# Fitting a nanobody to the sheet of an ACT domain

A protein surface that mixes oily and charged groups poses a difficult chemical problem. Nonpolar side chains benefit from being covered, while charges and backbone groups give up water readily only when offered a suitable partner. The target here, an ACT domain-containing protein from the PVC group of bacteria, has such a surface: a β-sheet with aromatic and aliphatic side chains, bordered by polar loops and a helix. The binder is a 125-residue nanobody. All structures and effects on binding described here come from computer prediction, with no laboratory measurement behind them.

Target sequence: MGSTLFFLYEDRPGVIGAIGRLLADAHINIEDMRNPHDRETNRSLAILKVNQQVSTEVMERIRTEITARAAFYIKF

Starting nanobody: QVQLQESGGGLVQAGGSLRLSCAASGRTSSIIIMGWFRQAPGKEREFVATIIVGFGSTYYTDSVKGRFTISRDNAKNTVYLQMNSLKPDDTAVYYCAANSGDLGLLIGLNAVDYWGQGTQVTVSS

Folding the sequences together gives this model.
Amino acid sequence: MGSTLFFLYEDRPGVIGAIGRLLADAHINIEDMRNPHDRETNRSLAILKVNQQVSTEVMERIRTEITARAAFYIKF
Amino acid sequence: QVQLQESGGGLVQAGGSLRLSCAASGRTSSIIIMGWFRQAPGKEREFVATIIVGFGSTYYTDSVKGRFTISRDNAKNTVYLQMNSLKPDDTAVYYCAANSGDLGLLIGLNAVDYWGQGTQVTVSS
Repeated sequence: MGSTLFFLYEDRPGVIGAIGRLLADAHINIEDMRNPHDRETNRSLAILKVNQQVSTEVMERIRTEITARAAFYIKF
Repeated sequence: QVQLQESGGGLVQAGGSLRLSCAASGRTSSIIIMGWFRQAPGKEREFVATIIVGFGSTYYTDSVKGRFTISRDNAKNTVYLQMNSLKPDDTAVYYCAANSGDLGLLIGLNAVDYWGQGTQVTVSS
């Protein structure tokens, strides 16, 4: 039923906030979130577990807003 | 360009183990995600496991959790899938997959940049 969303991005302030706002606008609740950082590349990965499928439109909107290097999901 | 070469497939009895390898060559420094998919006869290709390069985070489809382990050898640009407690339902062609940051766009709404040729895994009763 749920999905895990992944966004790889150049680390900078405001990215997690933007992801959260866009998911909230789509009425999607975040059940769990992790945000590891890679110091060598200065990139971060946002890993979000949500309790519903996320549309391609919402994924693309988030990717574009945060200028993600990669955006994908794994559904269960 | 990235080339992926799988190895390690074969025939094994139920309850047995196999270790698949996927060696990446070419422009490997741009790879950000590696993983495994599988396709059973008459079924669509399905996600099995993924590892995020640099972060080490791993994710698995539910049916293989606790039995399969994905890992990566950074020095060799090689990803492994350790498959334990194999079941007949695990019978499939297993494909290595990789996504590159060089493409810079939406990746992984089930889109994969590079595929290997596949290696057959057959689990007998």

Residues are numbered sequentially along each chain, without an antibody numbering scheme. At the start, the nanobody's CDR2 loop supplies most of the packing: I52, F55 and Y59 cover target residues including F6, L8, L45, I47 and F72. Elsewhere, binder I33 in CDR1 meets target F72, framework F47 meets target I74, and L106 in CDR3 meets target A71. Each round mutates the baseline, the best design so far, and is compared with it.

## 1. F55M and G108M

With F55M and G108M together, predicted affinity falls. Binder F55 had nestled among target L8, L45 and the P36–D38 loop, while G108 only grazed target Y73. The mutant has no reliable modelled pose, so its contacts cannot be interpreted. Losing the aromatic ring is a plausible but unproven cause, and both mutations are dropped.

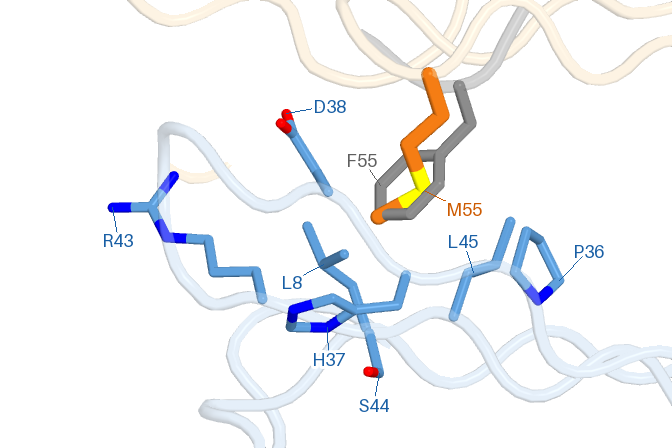
F55M near target L8, P36, H37, D38 and L45, with the old side chain in gray, the new one in orange and target residues in blue. Only one of the repeated predictions is pictured each time, with dashes for its possible hydrogen bonds; a bond that most other predictions lack is treated as absent in the text.

## 2. L109Y

L109Y leaves predicted affinity about level. The leucine had brushed target Y73, whereas the tyrosine packs against it and adds a hydrogen bond between their backbones. These contacts bring no clear benefit, and L109 stays.

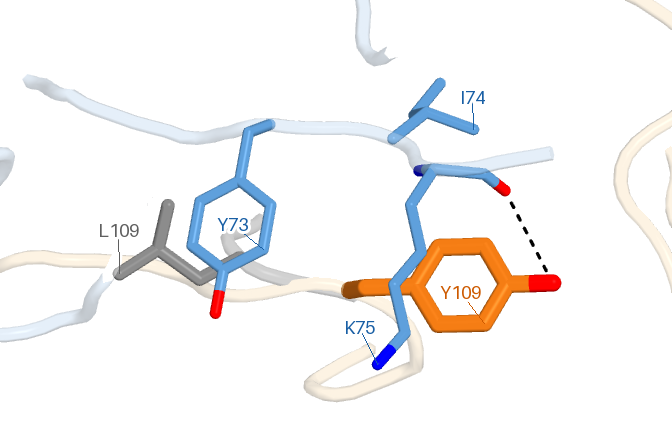
L109Y beside target Y73, I74 and K75, with the old binder overlaid on the new pose.

## 3. G104Q and I107F

Pairing G104Q with I107F makes little difference to predicted affinity. Binder position 104 skims target R63 and its surroundings before and after, and position 107 stays at the fringe of target F72. Neither larger side chain finds firm packing, and neither is kept.

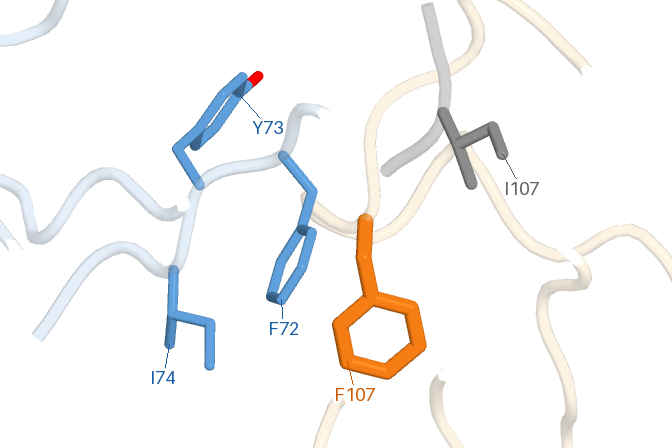
I107F near target F72, Y73 and I74, with the old binder overlaid on the new pose.

## 4. L109T

Predicted affinity holds steady with L109T. The threonine loses even the leucine's faint contact with target Y73. Since gaining and losing contact here both matter little, position 109 appears peripheral. The baseline is unchanged.

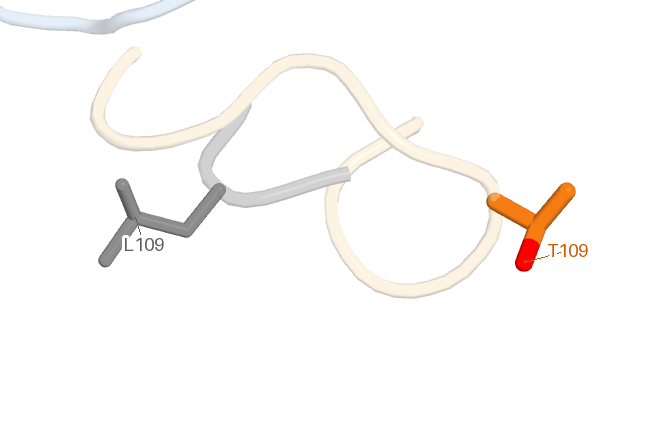
L109T, with the old binder overlaid on the new pose and no target residue close enough to draw.

## 5. S57I and L106I

Combining S57I and L106I raises predicted affinity. Binder S57 had lightly touched target P36 and I47, and isoleucine extends that loose contact to R34 and L45. In CDR3, position 106 moves from target A71 to M59 on the helix. Both isoleucines offer branched hydrocarbon to largely nonpolar neighbors, though their contributions cannot be separated. The pair enters the baseline.

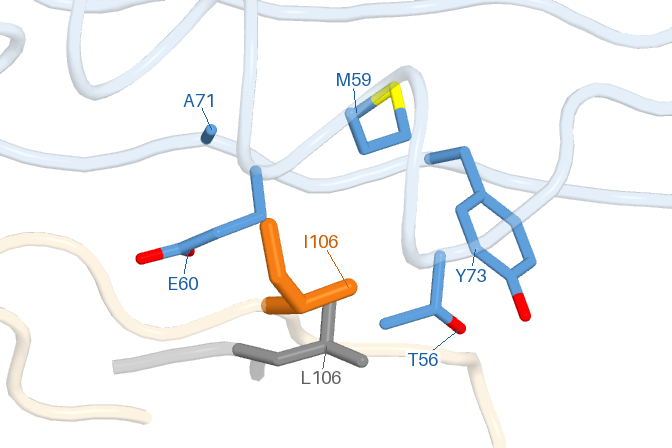
L106I among target T56, M59, E60, A71 and Y73, with the old binder overlaid on the new pose.

## 6. G54R

Predicted affinity rises with G54R. Glycine barely reached target D38, but arginine forms salt bridges with both D38 and E40. Its long, positively charged side chain suits this acidic loop, which probably explains the gain. Elsewhere, binder I32 picks up target L8 and binder D102 pairs with target R69, while binder F55 loses target S44. R54 is carried forward.

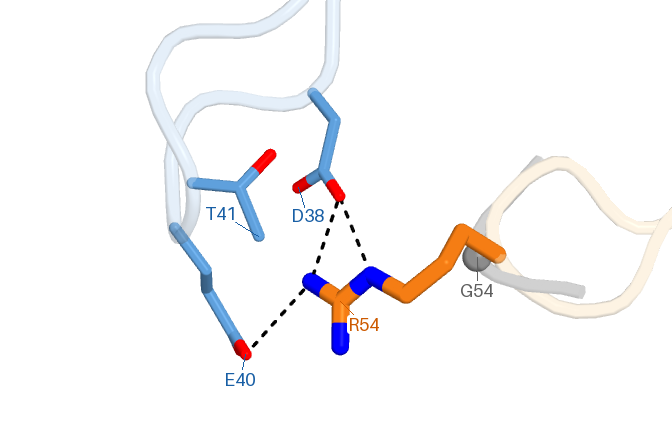
G54R beside target D38, E40 and T41.

## 7. G101W and I106L

G101W, together with the reversion I106L, lowers predicted affinity. The tryptophan packs on target L8 and R69, where glycine scarcely touched R69. In this comparison, baseline I106 rests on target F72 and makes backbone hydrogen bonds with A71 and F72, while leucine merely grazes A71. Binder D102 also loses its salt bridge, and L105 loses packing. The new bulk seems not to compensate for a loosened CDR3, and both mutations are discarded.

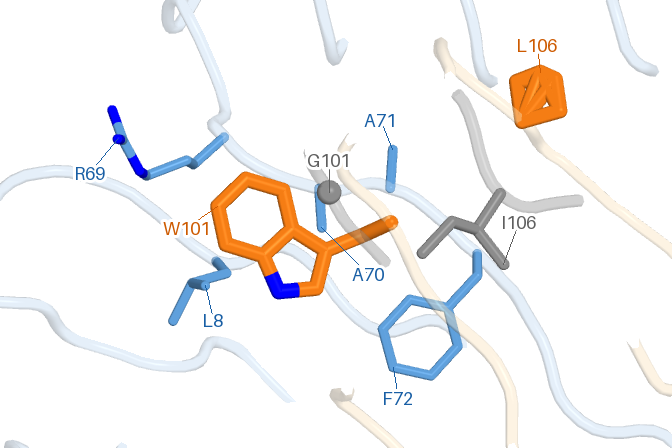
G101W and I106L near target L8, R69, A70, A71 and F72.

## 8. R54K and F55Y

Predicted affinity falls sharply with R54K and F55Y. Lysine retains the salt bridges to target D38 and E40. Tyrosine keeps target P36, H37 and L45 but loses L8 and D38, suggesting that its hydroxyl fits poorly where phenylalanine sat. Some packing appears elsewhere, while binder D102 parts from target R69. The blame cannot be assigned to one mutation, and the baseline stands.

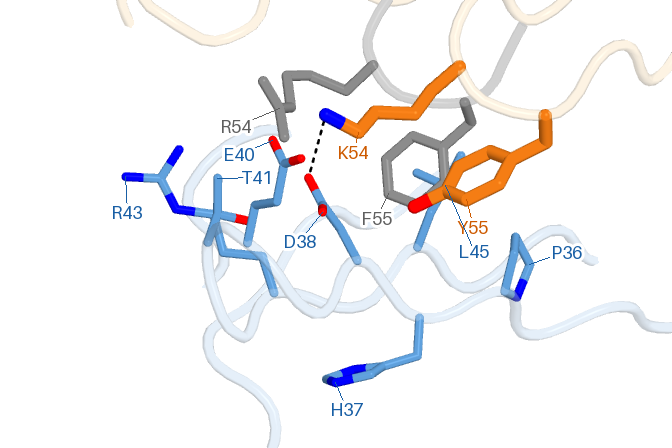
R54K and F55Y against target P36, H37, D38, E40 and L45.

## 9. R54S and L109S

When R54S is paired with L109S, predicted affinity drops. Short, neutral S54 only brushes target D38, forfeiting the arginine's salt bridges, and the link from binder D102 to target R69 also disappears. Position 109 remains marginal. Given its earlier tolerance, the lost charge at 54 is the likelier cause. Neither serine is retained.

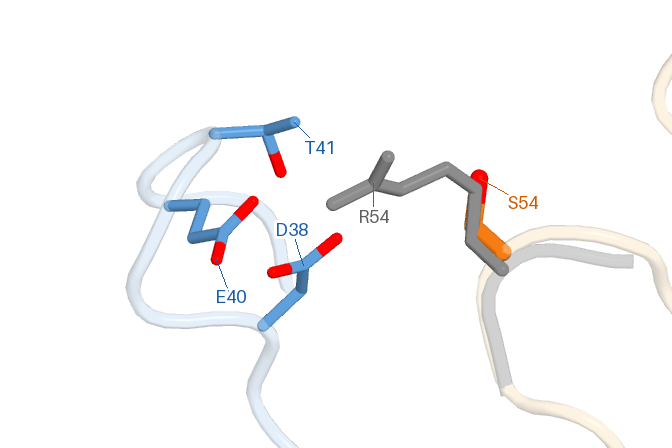
R54S beside target D38, E40 and T41.

## 10. I57P

I57P alone causes a steep fall in predicted affinity. Isoleucine's light contacts with target R34, P36, L45 and I47 shrink to I47 only, and binder F47 loses target F76, although binder F55 regains target S44. Such modest changes hardly explain the result. Proline restricts the backbone and lacks an amide hydrogen, so it may strain CDR2. I57 remains.

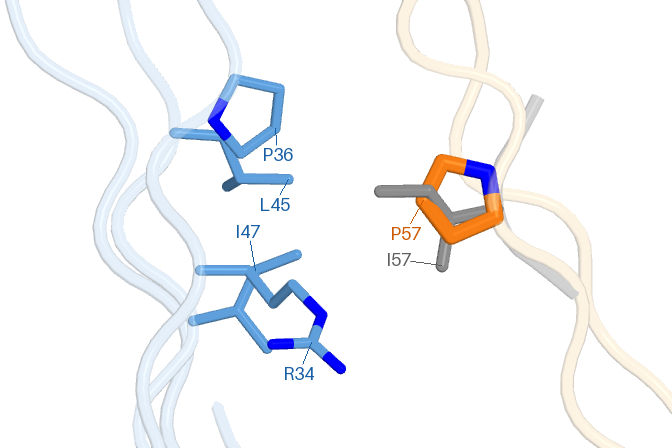
I57P near target R34, P36, L45 and I47.

## 11. L105D and I107T

With L105D and I107T, predicted affinity rises sharply, and the pose shifts. Binder position 105 leaves target E60, R63 and A71 to lie against Y73, while position 107 moves from target T56 and Y73 to I74. Binder G101 gains a backbone hydrogen bond with target A71, binder I32 reaches target A70, and binder D102 switches its salt bridge from target R69 to R63. Framework F47 and CDR2's Y59 release target F76.

The smaller, more polar side chains may let CDR3 settle along the target's strand, with aspartate disfavoring the old spot beside acidic E60. Neither mutation is tested alone, and both join the baseline.

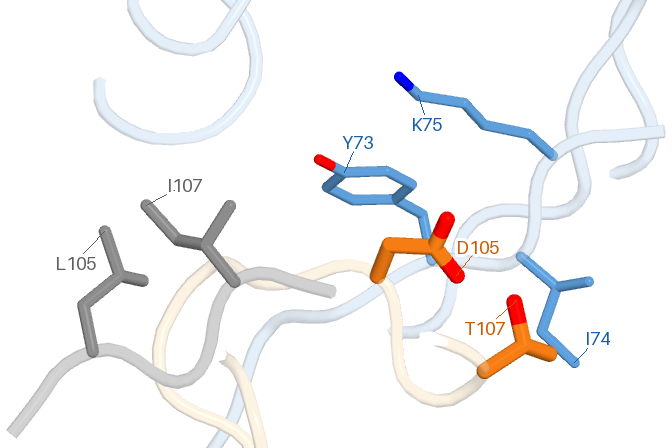
L105D and I107T along target Y73, I74 and K75, with the old binder overlaid on the new pose.

## 12. R54K and G101F

R54K and G101F together reduce predicted affinity. Lysine again bridges target D38 and E40, but lacks arginine's packing on T41. Phenylalanine leans on target R69 and loses glycine's backbone bond to A71, which binder G104 now bonds instead. Binder D102 and L103 both lose target R63. As with tryptophan, bulk at 101 may disturb CDR3, though lysine could share the blame. Both mutations are dropped.

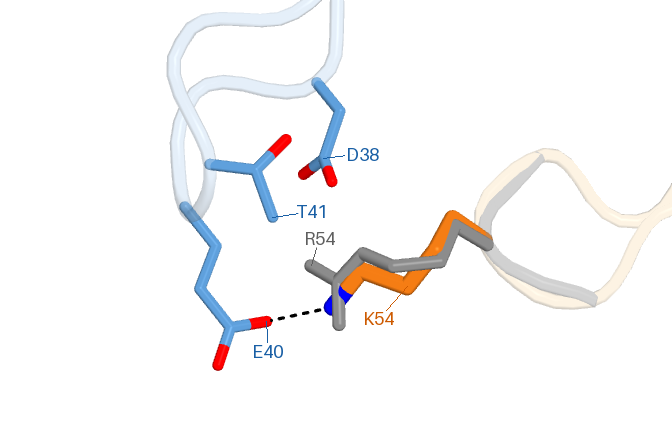
R54K beside target D38, E40 and T41.

## 13. D105E

Predicted affinity is essentially unchanged by D105E. The longer glutamate keeps the contact with target Y73 and also reaches K75, without forming a salt bridge. Either acidic side chain seems acceptable, and D105 stays.

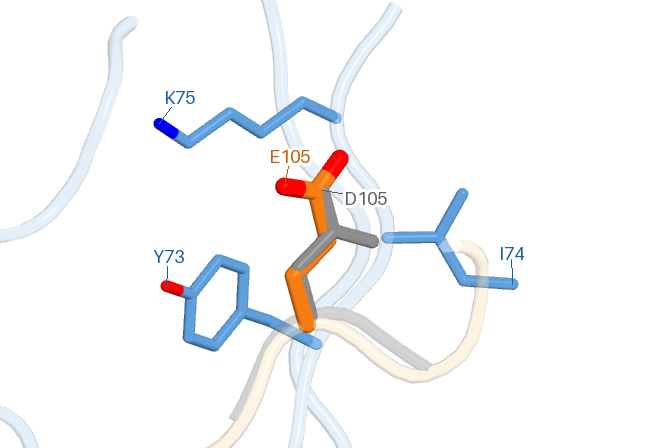
D105E near target Y73, I74 and K75.

## 14. Y59R

Y59R has no clear effect on predicted affinity. Binder Y59 had covered target F6 and I74. Arginine keeps only I74, while binder S29 gains a hydrogen bond to target R69. An aromatic ring appears optional here, but the baseline keeps it.

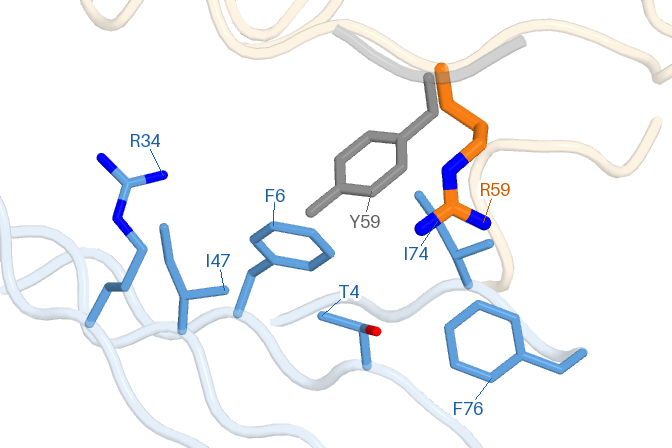
Y59R near target T4, F6, R34, I47 and I74.

## 15. I32V and I57R

With I32V and I57R, predicted affinity barely moves. Valine preserves isoleucine's packing on target L8, A70 and F72. Arginine replaces the scattered light contacts at 57 with packing on target I47. Its tolerance fits the idea that proline's problem lies in the backbone. Neither mutation is adopted.

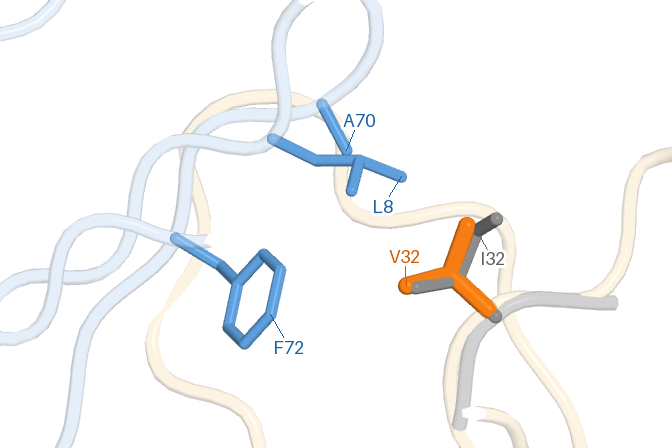
I32V against target L8, A70 and F72.

## 16. I33L and G104F

I33L plus G104F leaves predicted affinity about where it was. Leucine loosens the contact at 33 with target F72. F104 packs on that ring, keeps the backbone bond to target Y73 and adds one to A71, while binder G101 loses its own. The binder also gains contacts with target R69 and loses packing on A70 and M59. Gains and losses may cancel, and the baseline is retained.

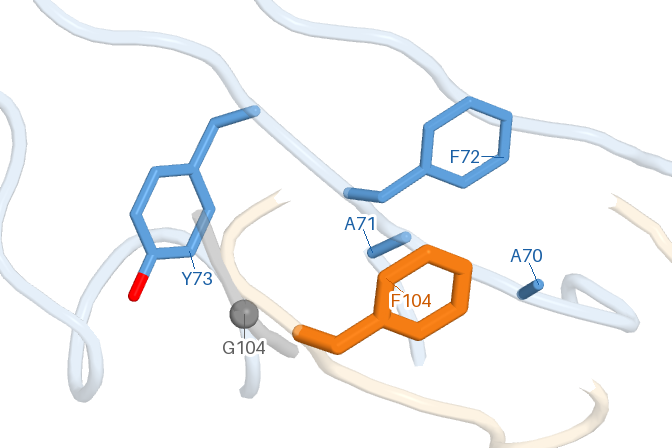
G104F beside target A70, A71, F72 and Y73.

## What this target wants from a binder

The best design comes from round 11 and carries G54R, S57I, L105D, L106I and I107T. Its predicted affinity is far above the starting nanobody's, and its interface is modelled with confidence.

Final nanobody: QVQLQESGGGLVQAGGSLRLSCAASGRTSSIIIMGWFRQAPGKEREFVATIIVRFGITYYTDSVKGRFTISRDNAKNTVYLQMNSLKPDDTAVYYCAANSGDLGDITGLNAVDYWGQGTQVTVSS

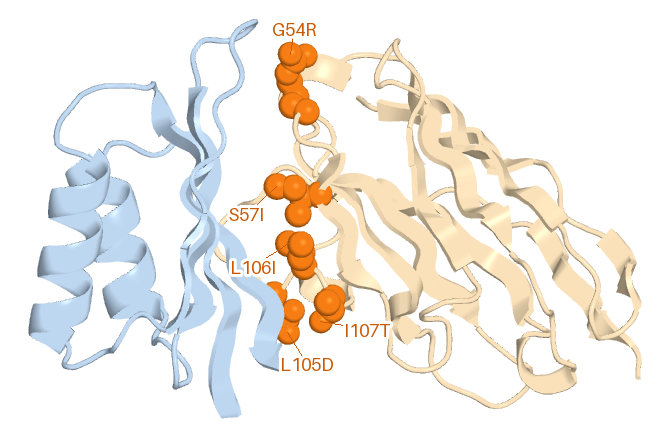
The final complex, with the target in pale blue, the binder in pale orange and side chains that differ from the start as orange spheres.

The predictions favor nonpolar cover for the target's sheet. Binder I32, I33 and I52 gather around target F72, with valine tolerated at 32, while binder F55 fits between target L8, L45 and the P36–D38 loop. Charges belong at the borders: binder R54 meets target D38 and E40, and binder D102 meets target R63.

They also favor a CDR3 that pairs with the target's strand. Binder G101 and L103 make backbone hydrogen bonds with target A71, and binder G104 and I106 do so with target Y73. L103 also packs on the target's helix, and I106 on target F72 and I74. This arrangement comes with an acidic residue at 105 and threonine at 107. Binder positions 59 and 109 appear forgiving.

The clearest thing to avoid is proline at 57. Replacing R54 or F55, or putting a large aromatic at 101, also accompanies lower predicted affinity, though always in paired mutations. Extra contacts alone are a poor guide: the modelled preference is for side chains that suit their neighbors while preserving the sheet packing, salt bridges and backbone pairing.